# Swapping residues in a minibinder for a VCBS domain protein

The starting design is a 91-residue helical minibinder that rests its second and fifth helices, and a loop, against a VCBS domain-containing protein from Achromobacter.

Target: AKDDAAGTVTEDAPANSLSGNVVDNDVKGADAITGVTWNLNDAQRAEISQYGTLTLNANGTWQFTLDNSKPAVQALGATDKLNFTLNYTVTDADGDASSANLSFSIQGQADAPPVITP

Starting binder: MEEKIKKIKEIVDFLKKNPNSPEVRAAMSMFRKLLASIIIEISSKKFEEDNKNSKELKKKIIKEIKKLYEELKKVQPSSKIDRLIKILEQN

Here is the predicted structure of the unmutated complex.
Amino acid sequence: AKDDAAGTVTEDAPANSLSGNVVDNDVKGADAITGVTWNLNDAQRAEISQYGTLTLNANGTWQFTLDNSKPAVQALGATDKLNFTLNYTVTDADGDASSANLSFSIQGQADAPPVITP
Amino acid sequence: MEEKIKKIKEIVDFLKKNPNSPEVRAAMSMFRKLLASIIIEISSKKFEEDNKNSKELKKKIIKEIKKLYEELKKVQPSSKIDRLIKILEQN
């Protein structure tokens, strides 16, 4: 398995989701992959859930969707960039296991005054 | 909870006295982070478990925060804080 840097989702941007498949990123030289284990603890899951919805699947597919209605997201400013690292283990058909990291970031936005409509 | 509200009061007082300070951005950032933390706390299962009559306590906290928000808005209007207040009110 090989580290995967998925990029950045930005507050209030139209593109509010990151997704991928960590198995597609693997280099040749391994047997067919039988499963992916995501090695997140409860604290990490709780922290990420304050910003959006994280879906992690045993087939290696994953998605994070930023939820701009979350108070933690609205607290972020233009200089706030949050980095998350998710460890996972890939097991091949022979039972051999290899670990790597999936990383992604959340970028805050500048605060703007409310729009006043006459 | 009282400590967070105390810090918010201090930030509002600072911003009222120093509306053009180079520190305004940092103070507003801290205000947003404290407010978000309060919203998360009062929405939590632990808050309901830890407090008898948690519904009334939420109402008192929301009322006090909205009072401070009205003072802040006079000197530092903010769309993010407007959104945070709407989220707060839904508790």
């Amino acid at each position: 398995a090989k580290d995967d840097a998925a990029g950045t989702v930005t507050e209030d941007a139209p593109a509010n989701s990151l997704s991928g498949n960590v198995v597609d990123n693997d280099v040749k030289g391994a047997d067919a992959i039988t499963g992916v284990t995501w090695n997140l603890n409860d604290a990490q899951r709780a922290e990420i859930s304050q910003y959006g919805t994280l879906t992690l699947n045993a087939n290696g597919t994953w998605q994070f969707t930023l939820d701009n209605s979350k108070p933690a997201v609205q607290a972020l400013g233009a200089t706030d960039k949050l980095n998350f690292t998710l460890n996972y283990t890939v097991t091949d058909a022979d039972g051999d296991a290899s670990s790597a990291n999936l990383s992604f970031s959340i970028q805050g936005q500048a605060d703007a005054p409310p729009v006043i409509t006459p | 909870m009282e400590e967070k509200i105390k810090k918010i009061k201090e930030i509002v007082d600072f911003l009222k006295k120093n509306p053009n300070s180079p520190e305004v951005r940092a103070a507003m950032s801290m205000f947003r982070k404290l407010l978000a933390s309060i919203i998360i706390e009062i929405s939590s299962k632990k808050f309901e478990e830890d407090n008898k009559n948690s519904k009334e306590l939420k109402k008192k906290i929301i009322k006090e925060i909205k009072k401070l928000y009205e003072e802040l808005k006079k000197v530092q209007p903010s769309s993010k804080i407007d959104r945070l207040i709407k989220i707060l009110e839904q508790n």

In helix 2, A36, I39 and I40 pack on the target's P71, while R32 pairs with its D111. Loop residue S78 hydrogen-bonds to that same aspartate. In helix 5, K80 and R83 form salt bridges with the target's E11 and D12.

All structures are computed, and every binding outcome is a prediction drawn from a modeled interface. Each variant is built from and compared with the parent, the best design so far.

## Variant 1

Do P to I at position 77, S to N at 78 and K to E at 80 give better predicted affinity?

No, far poorer, and no reliable pose emerges. The parent's K80 pairs with target E11 and lies against target D111, so a glutamate there is probably repelled, though the two loop swaps may contribute.

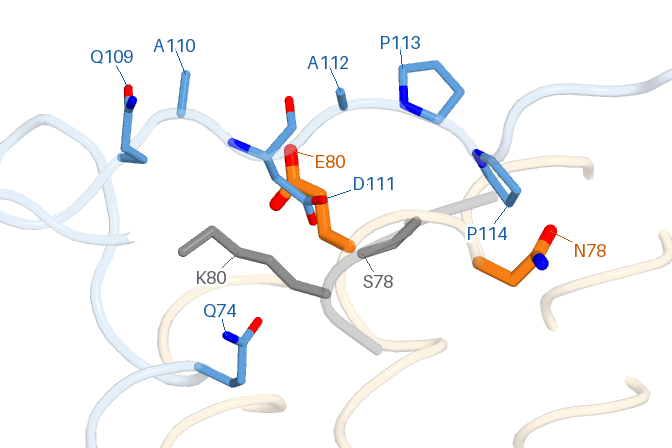
K to E at 80 and S to N at 78, overlaid on the parent's pose near target Q109 and D111, with old side chains gray, new ones orange and target residues blue. Here and below, any dashes link polar atoms that lie close in one sampled model; the text counts only contacts that most of the models share.

## Variant 2

What happens to binding with R to H at position 25, A to V at 36 and D to T at 82?

It likely goes down. V36 adds target A72 to its contact with P71, but H25 has no steady partner, T82 only grazes target P114, and binder K33 loses its salt bridge to target D80. No single swap can be blamed.

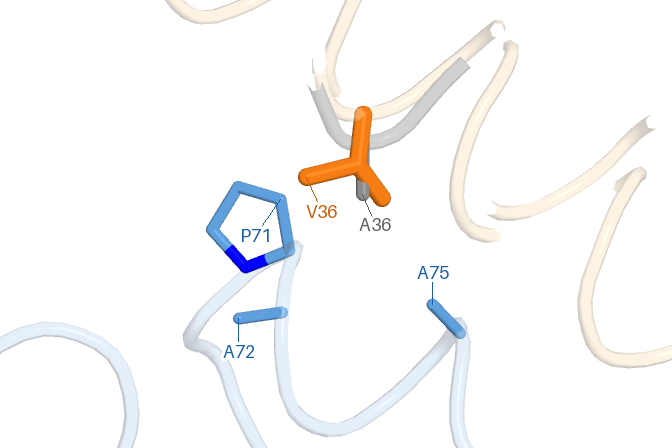
A to V at 36, beside target P71, A72 and A75.

## Variant 3

What's the predicted effect of K to A at position 33, K to N at 80 and R to Q at 83?

Strongly negative. The model cannot place this variant with confidence, plausibly because the swaps remove three positive charges that paired with target D80, E11 and D12.

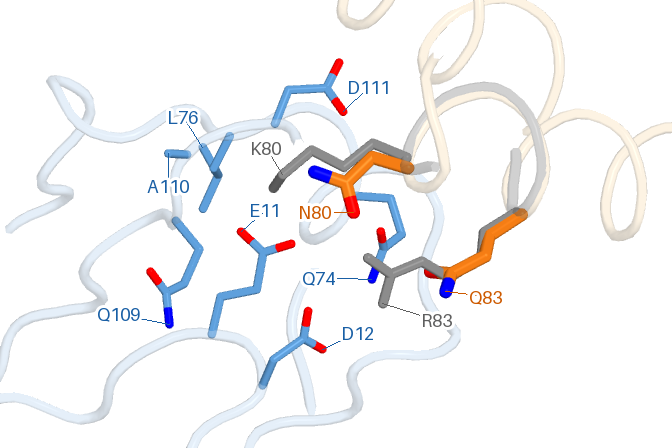
K to N at 80 and R to Q at 83, overlaid on the parent's pose near target E11, D12 and D111.

## Variant 4

How would you describe the binding consequence of R to P at position 32, I to T at 39 and S to T at 78?

A steep predicted decline, with no dependable pose. Proline cannot replace R32's salt bridge to target D111 and may distort helix 2. The other swaps also alter residues touching target P71 and D111.

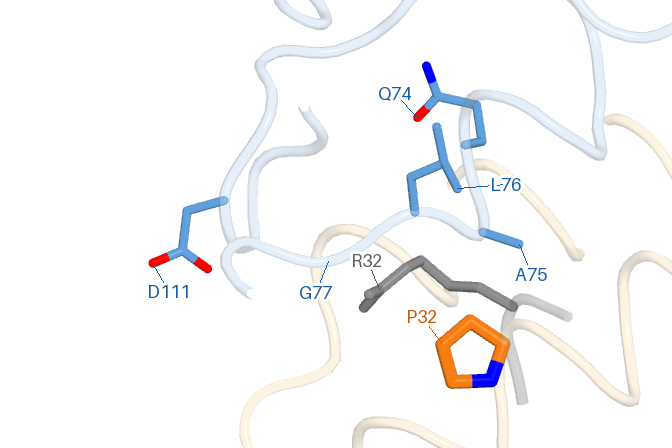
R to P at 32, near target A75 and D111.

## Variant 5

Does S to R at position 79 give better predicted affinity than the parent has?

Yes, better. At the start of helix 5, R79 gives up serine's side-chain hydrogen bond to target A112 but keeps the backbone pairing. It also packs on A112, and its backbone bonds to target D111. The longer side chain seems to suit this extended loop, and the variant becomes the parent.

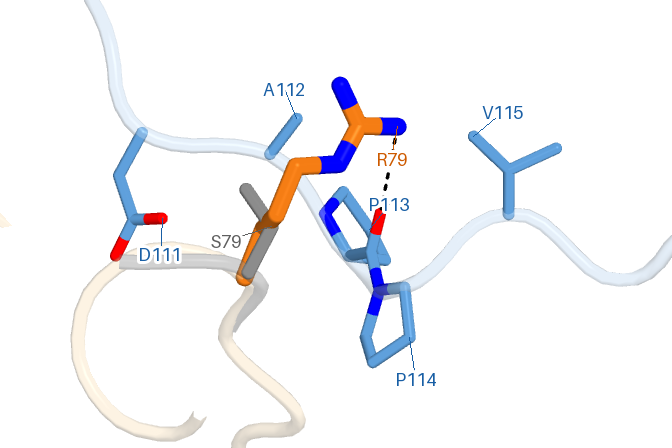
S to R at 79, along target D111 to V115.

## Variant 6

What happens to binding with K to H at position 80, R to M at 83 and I to M at 87?

It likely drops sharply. H80 hydrogen-bonds to target E11 and D111, but the salt bridges from 80 and 83 vanish, as do lysine's bonds to the backbone of target L76 and Q109. Wider packing by M87 and a new bridge from R79 to target D12 apparently cannot compensate.

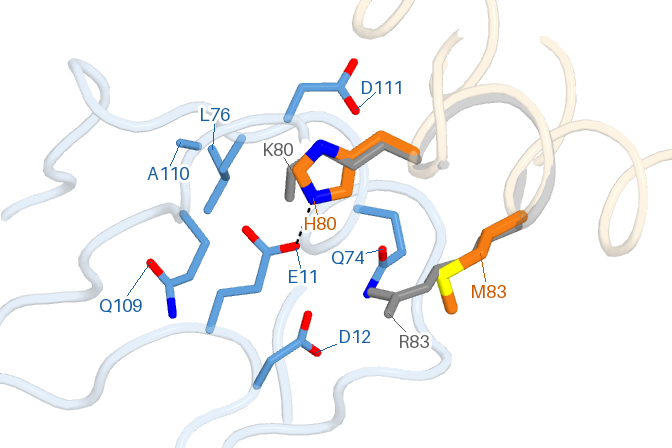
K to H at 80 and R to M at 83, near target E11, D12 and Q74.

## Variant 7

What's the predicted effect of A to M at position 36?

Strongly negative. M36 reaches beyond target P71 to A72 and A75, yet binder K33 loses its bridge to target D80 and R83 its hydrogen bond to target Q74. Extra bulk in helix 2 probably pushes neighboring contacts out of alignment.

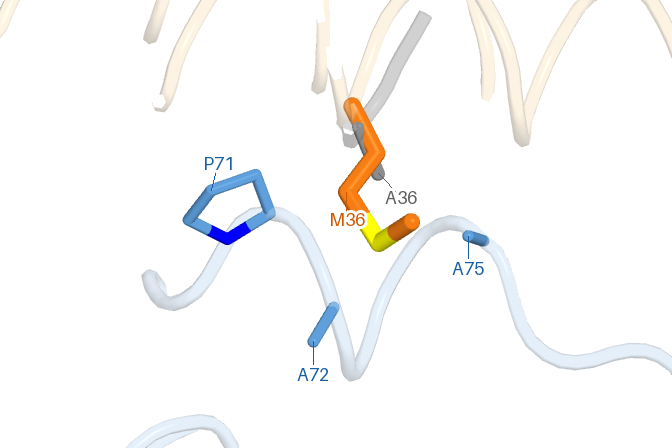
A to M at 36, against target P71, A72 and A75.

## Variant 8

How would you describe the binding consequence of R to M at position 25, K to T at 33 and L to P at 84?

A large predicted decline, leaving the pose uncertain. L84 packed on target P71 and Q74, and proline could disrupt helix 5 there. K33's salt bridge goes too, so the cause is not isolated.

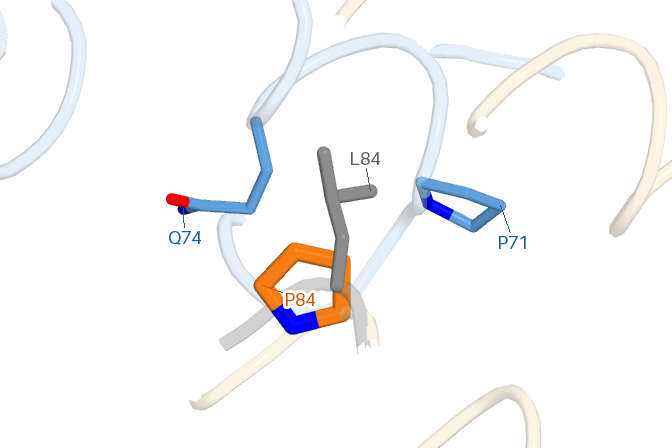
L to P at 84, overlaid on the parent's pose by target P71 and Q74.

## Variant 9

Do M to H at position 28, P to W at 77 and K to R at 80 give better predicted affinity?

No, poorer. H28 and W77 gain contacts with target P114 and V115, and R80 keeps the bridge to target E11. However, the backbone bonds from binder 79 and 80 to target D111 and A112 disappear, perhaps outweighing the gains.

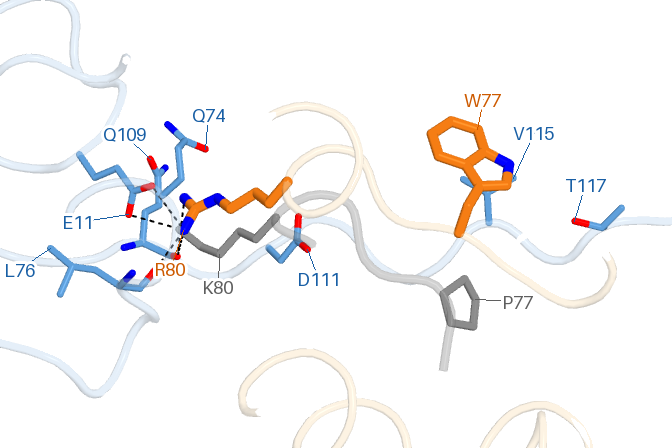
K to R at 80 and P to W at 77, near target E11, D111 and V115.

## Variant 10

What happens to binding with R to Y at position 32, R to F at 79 and R to H at 83?

It likely falls a long way, and no convincing pose is found. Three arginines give way to rings that probably cannot replace the salt bridges from 32 and 83 to target D111 and D12.

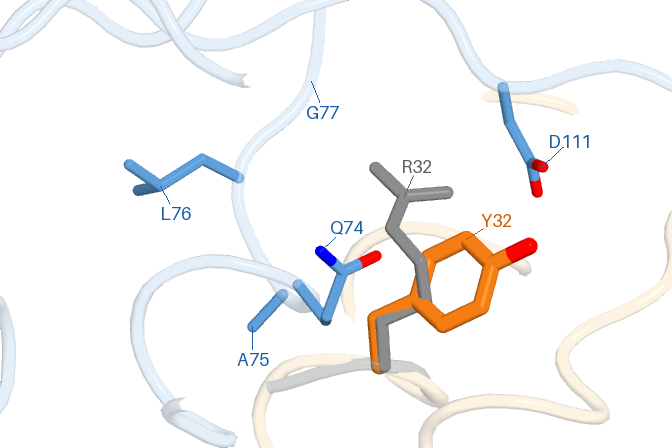
R to Y at 32, overlaid on the parent's pose near target A75 and D111.

## Variant 11

What's the predicted effect of R to E at position 25, I to S at 40 and R to K at 79?

Negative. K79 keeps arginine's contacts, and position 25 hardly touched the target anyway. The clearest loss is I40's packing on target P71, which suggests that serine is too small or polar here.

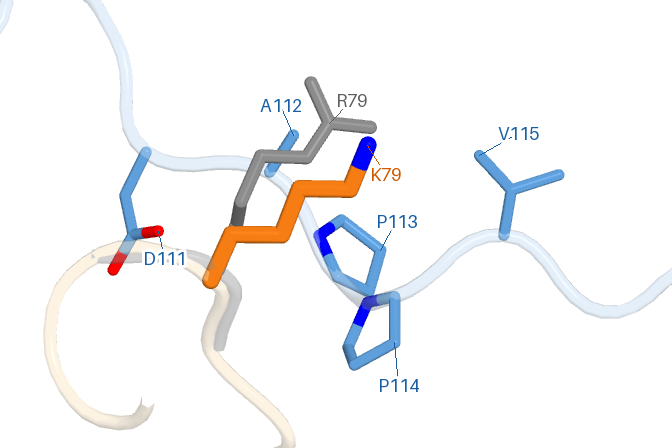
R to K at 79, along target D111 to V115.

## Variant 12

How would you describe the binding consequence of A to F at position 36, I to R at 40 and L to S at 84?

A severe predicted decline, without a trustworthy pose. All three positions bordered target P71. Added bulk, a new charge and reduced packing may each spoil that fit.

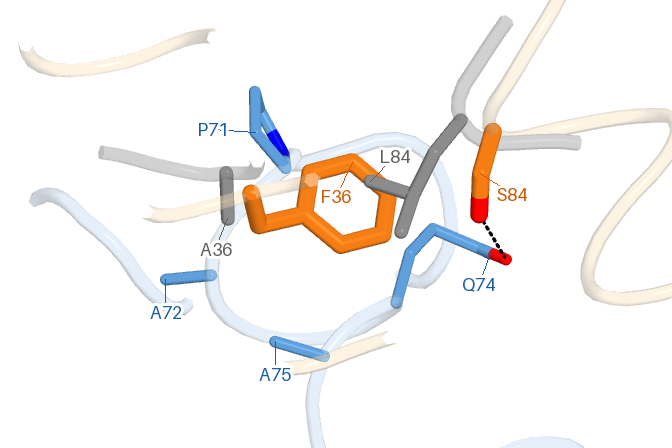
A to F at 36 and L to S at 84, around target P71 and Q74.

## Variant 13

Do R to E at position 25, D to Q at 82 and L to Q at 84 give better predicted affinity?

Yes, better. Q84 still packs on target Q74, and its amide adds a hydrogen bond to the backbone of target P71. That is a plausible cause, though E25 and Q82, which have no steady partners, could help indirectly. All three swaps carry forward.

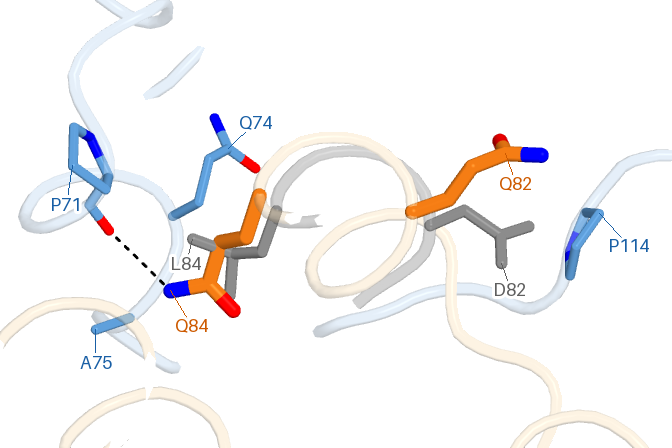
L to Q at 84 and D to Q at 82, near target P71, Q74 and P114.

## Variant 14

What happens to binding with R to F at position 32?

It likely plummets, and the pose becomes unreliable. R32 paired with target D111 and hydrogen-bonded to the backbone of target Q74 and A75. Phenylalanine can do neither, and this lone swap points to arginine as an anchor.

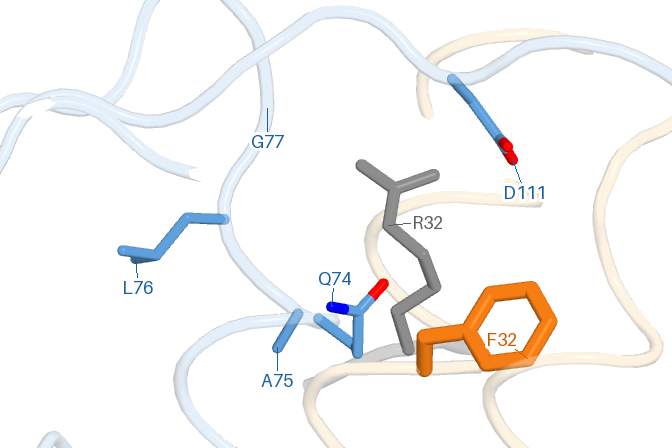
R to F at 32, overlaid on the parent's pose near target Q74, A75 and D111.

## Variant 15

What's the predicted effect of K to R at position 33, I to E at 87 and Q to N at 90?

Positive. R33 drops the bridge to target D80, E87 keeps target S69 but leaves P71, and N90 has no steady contact. Binder K80 and Q84 gain packing on target Q74 and P71, respectively, but the contacts do not clearly explain the gain. This is the new parent.

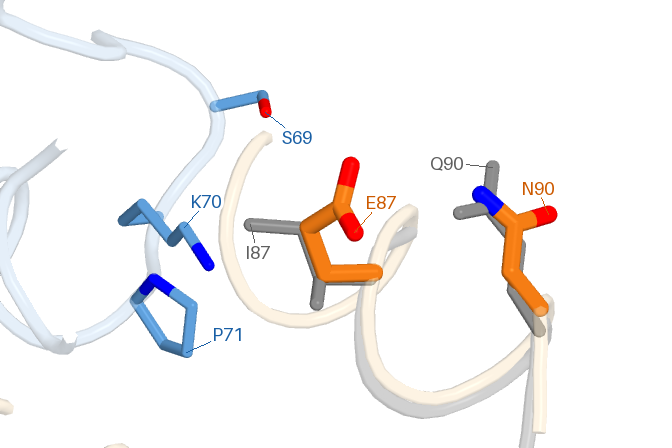
I to E at 87 and Q to N at 90, with target S69, K70 and P71.

## Variant 16

How would you describe the binding consequence of S to D at position 78?

A large predicted decline. Serine's hydrogen bond to target D111 gives way to a close approach of two negative charges. Binder R32 also loses its bridge to D111, suggesting that the repulsion unsettles the surrounding network.

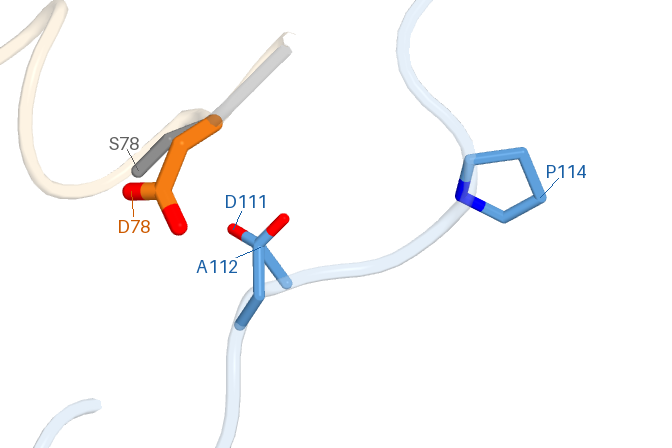
S to D at 78, near target D111, A112 and P114.

## Variant 17

Do R to V at position 32, R to K at 79 and E to A at 87 give better predicted affinity?

No, far poorer, and the model settles on no firm pose. Losing R32's bridge to target D111 is the likeliest cause, given variant 14, although the other swaps may add to it.

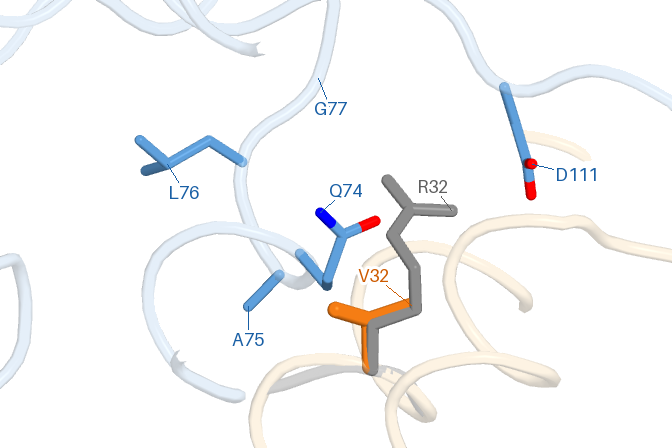
R to V at 32, overlaid on the parent's pose near target Q74, A75 and D111.

## What this target wants

The best design is variant 15, which carries the swaps from variants 5, 13 and 15. It is predicted to bind far better than the start, with a confidently modeled interface.

Final binder: MEEKIKKIKEIVDFLKKNPNSPEVEAAMSMFRRLLASIIIEISSKKFEEDNKNSKELKKKIIKEIKKLYEELKKVQPSRKIQRQIKELENN

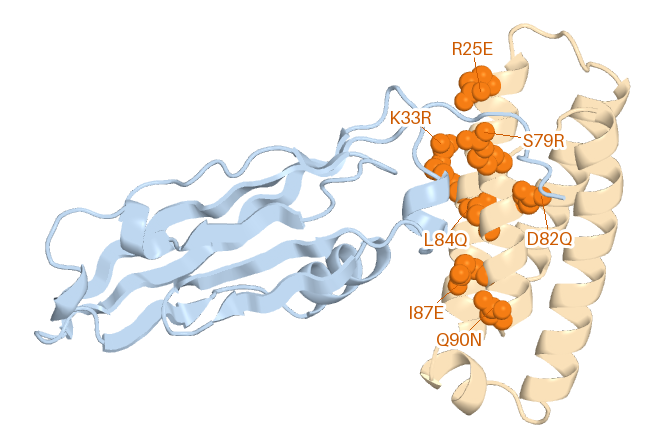
The final complex, with the target pale blue, the binder pale orange and side chains that differ from the start as orange spheres.

The predictions favor positive side chains facing the target's acids: binder R32 at D111, K80 at E11 and R83 at D12. Arginine at 32 has the most direct support, since 80 and 83 change only alongside other positions. The predictions also favor an uncharged hydrogen-bond donor, serine, at 78, and arginine at 79, lying along target A112 to V115 with its backbone bonds intact.

Around target P71, the preferred pattern is a small alanine at 36, hydrophobic isoleucines at 39 and 40 (the latter ending up against target Q50), and probably glutamine at 84 to bond with the target's backbone.

The predictions argue against negative charge beside target D111, bulk at 36, proline in the contacting helices, and giving up the anchoring salt bridges for extra packing.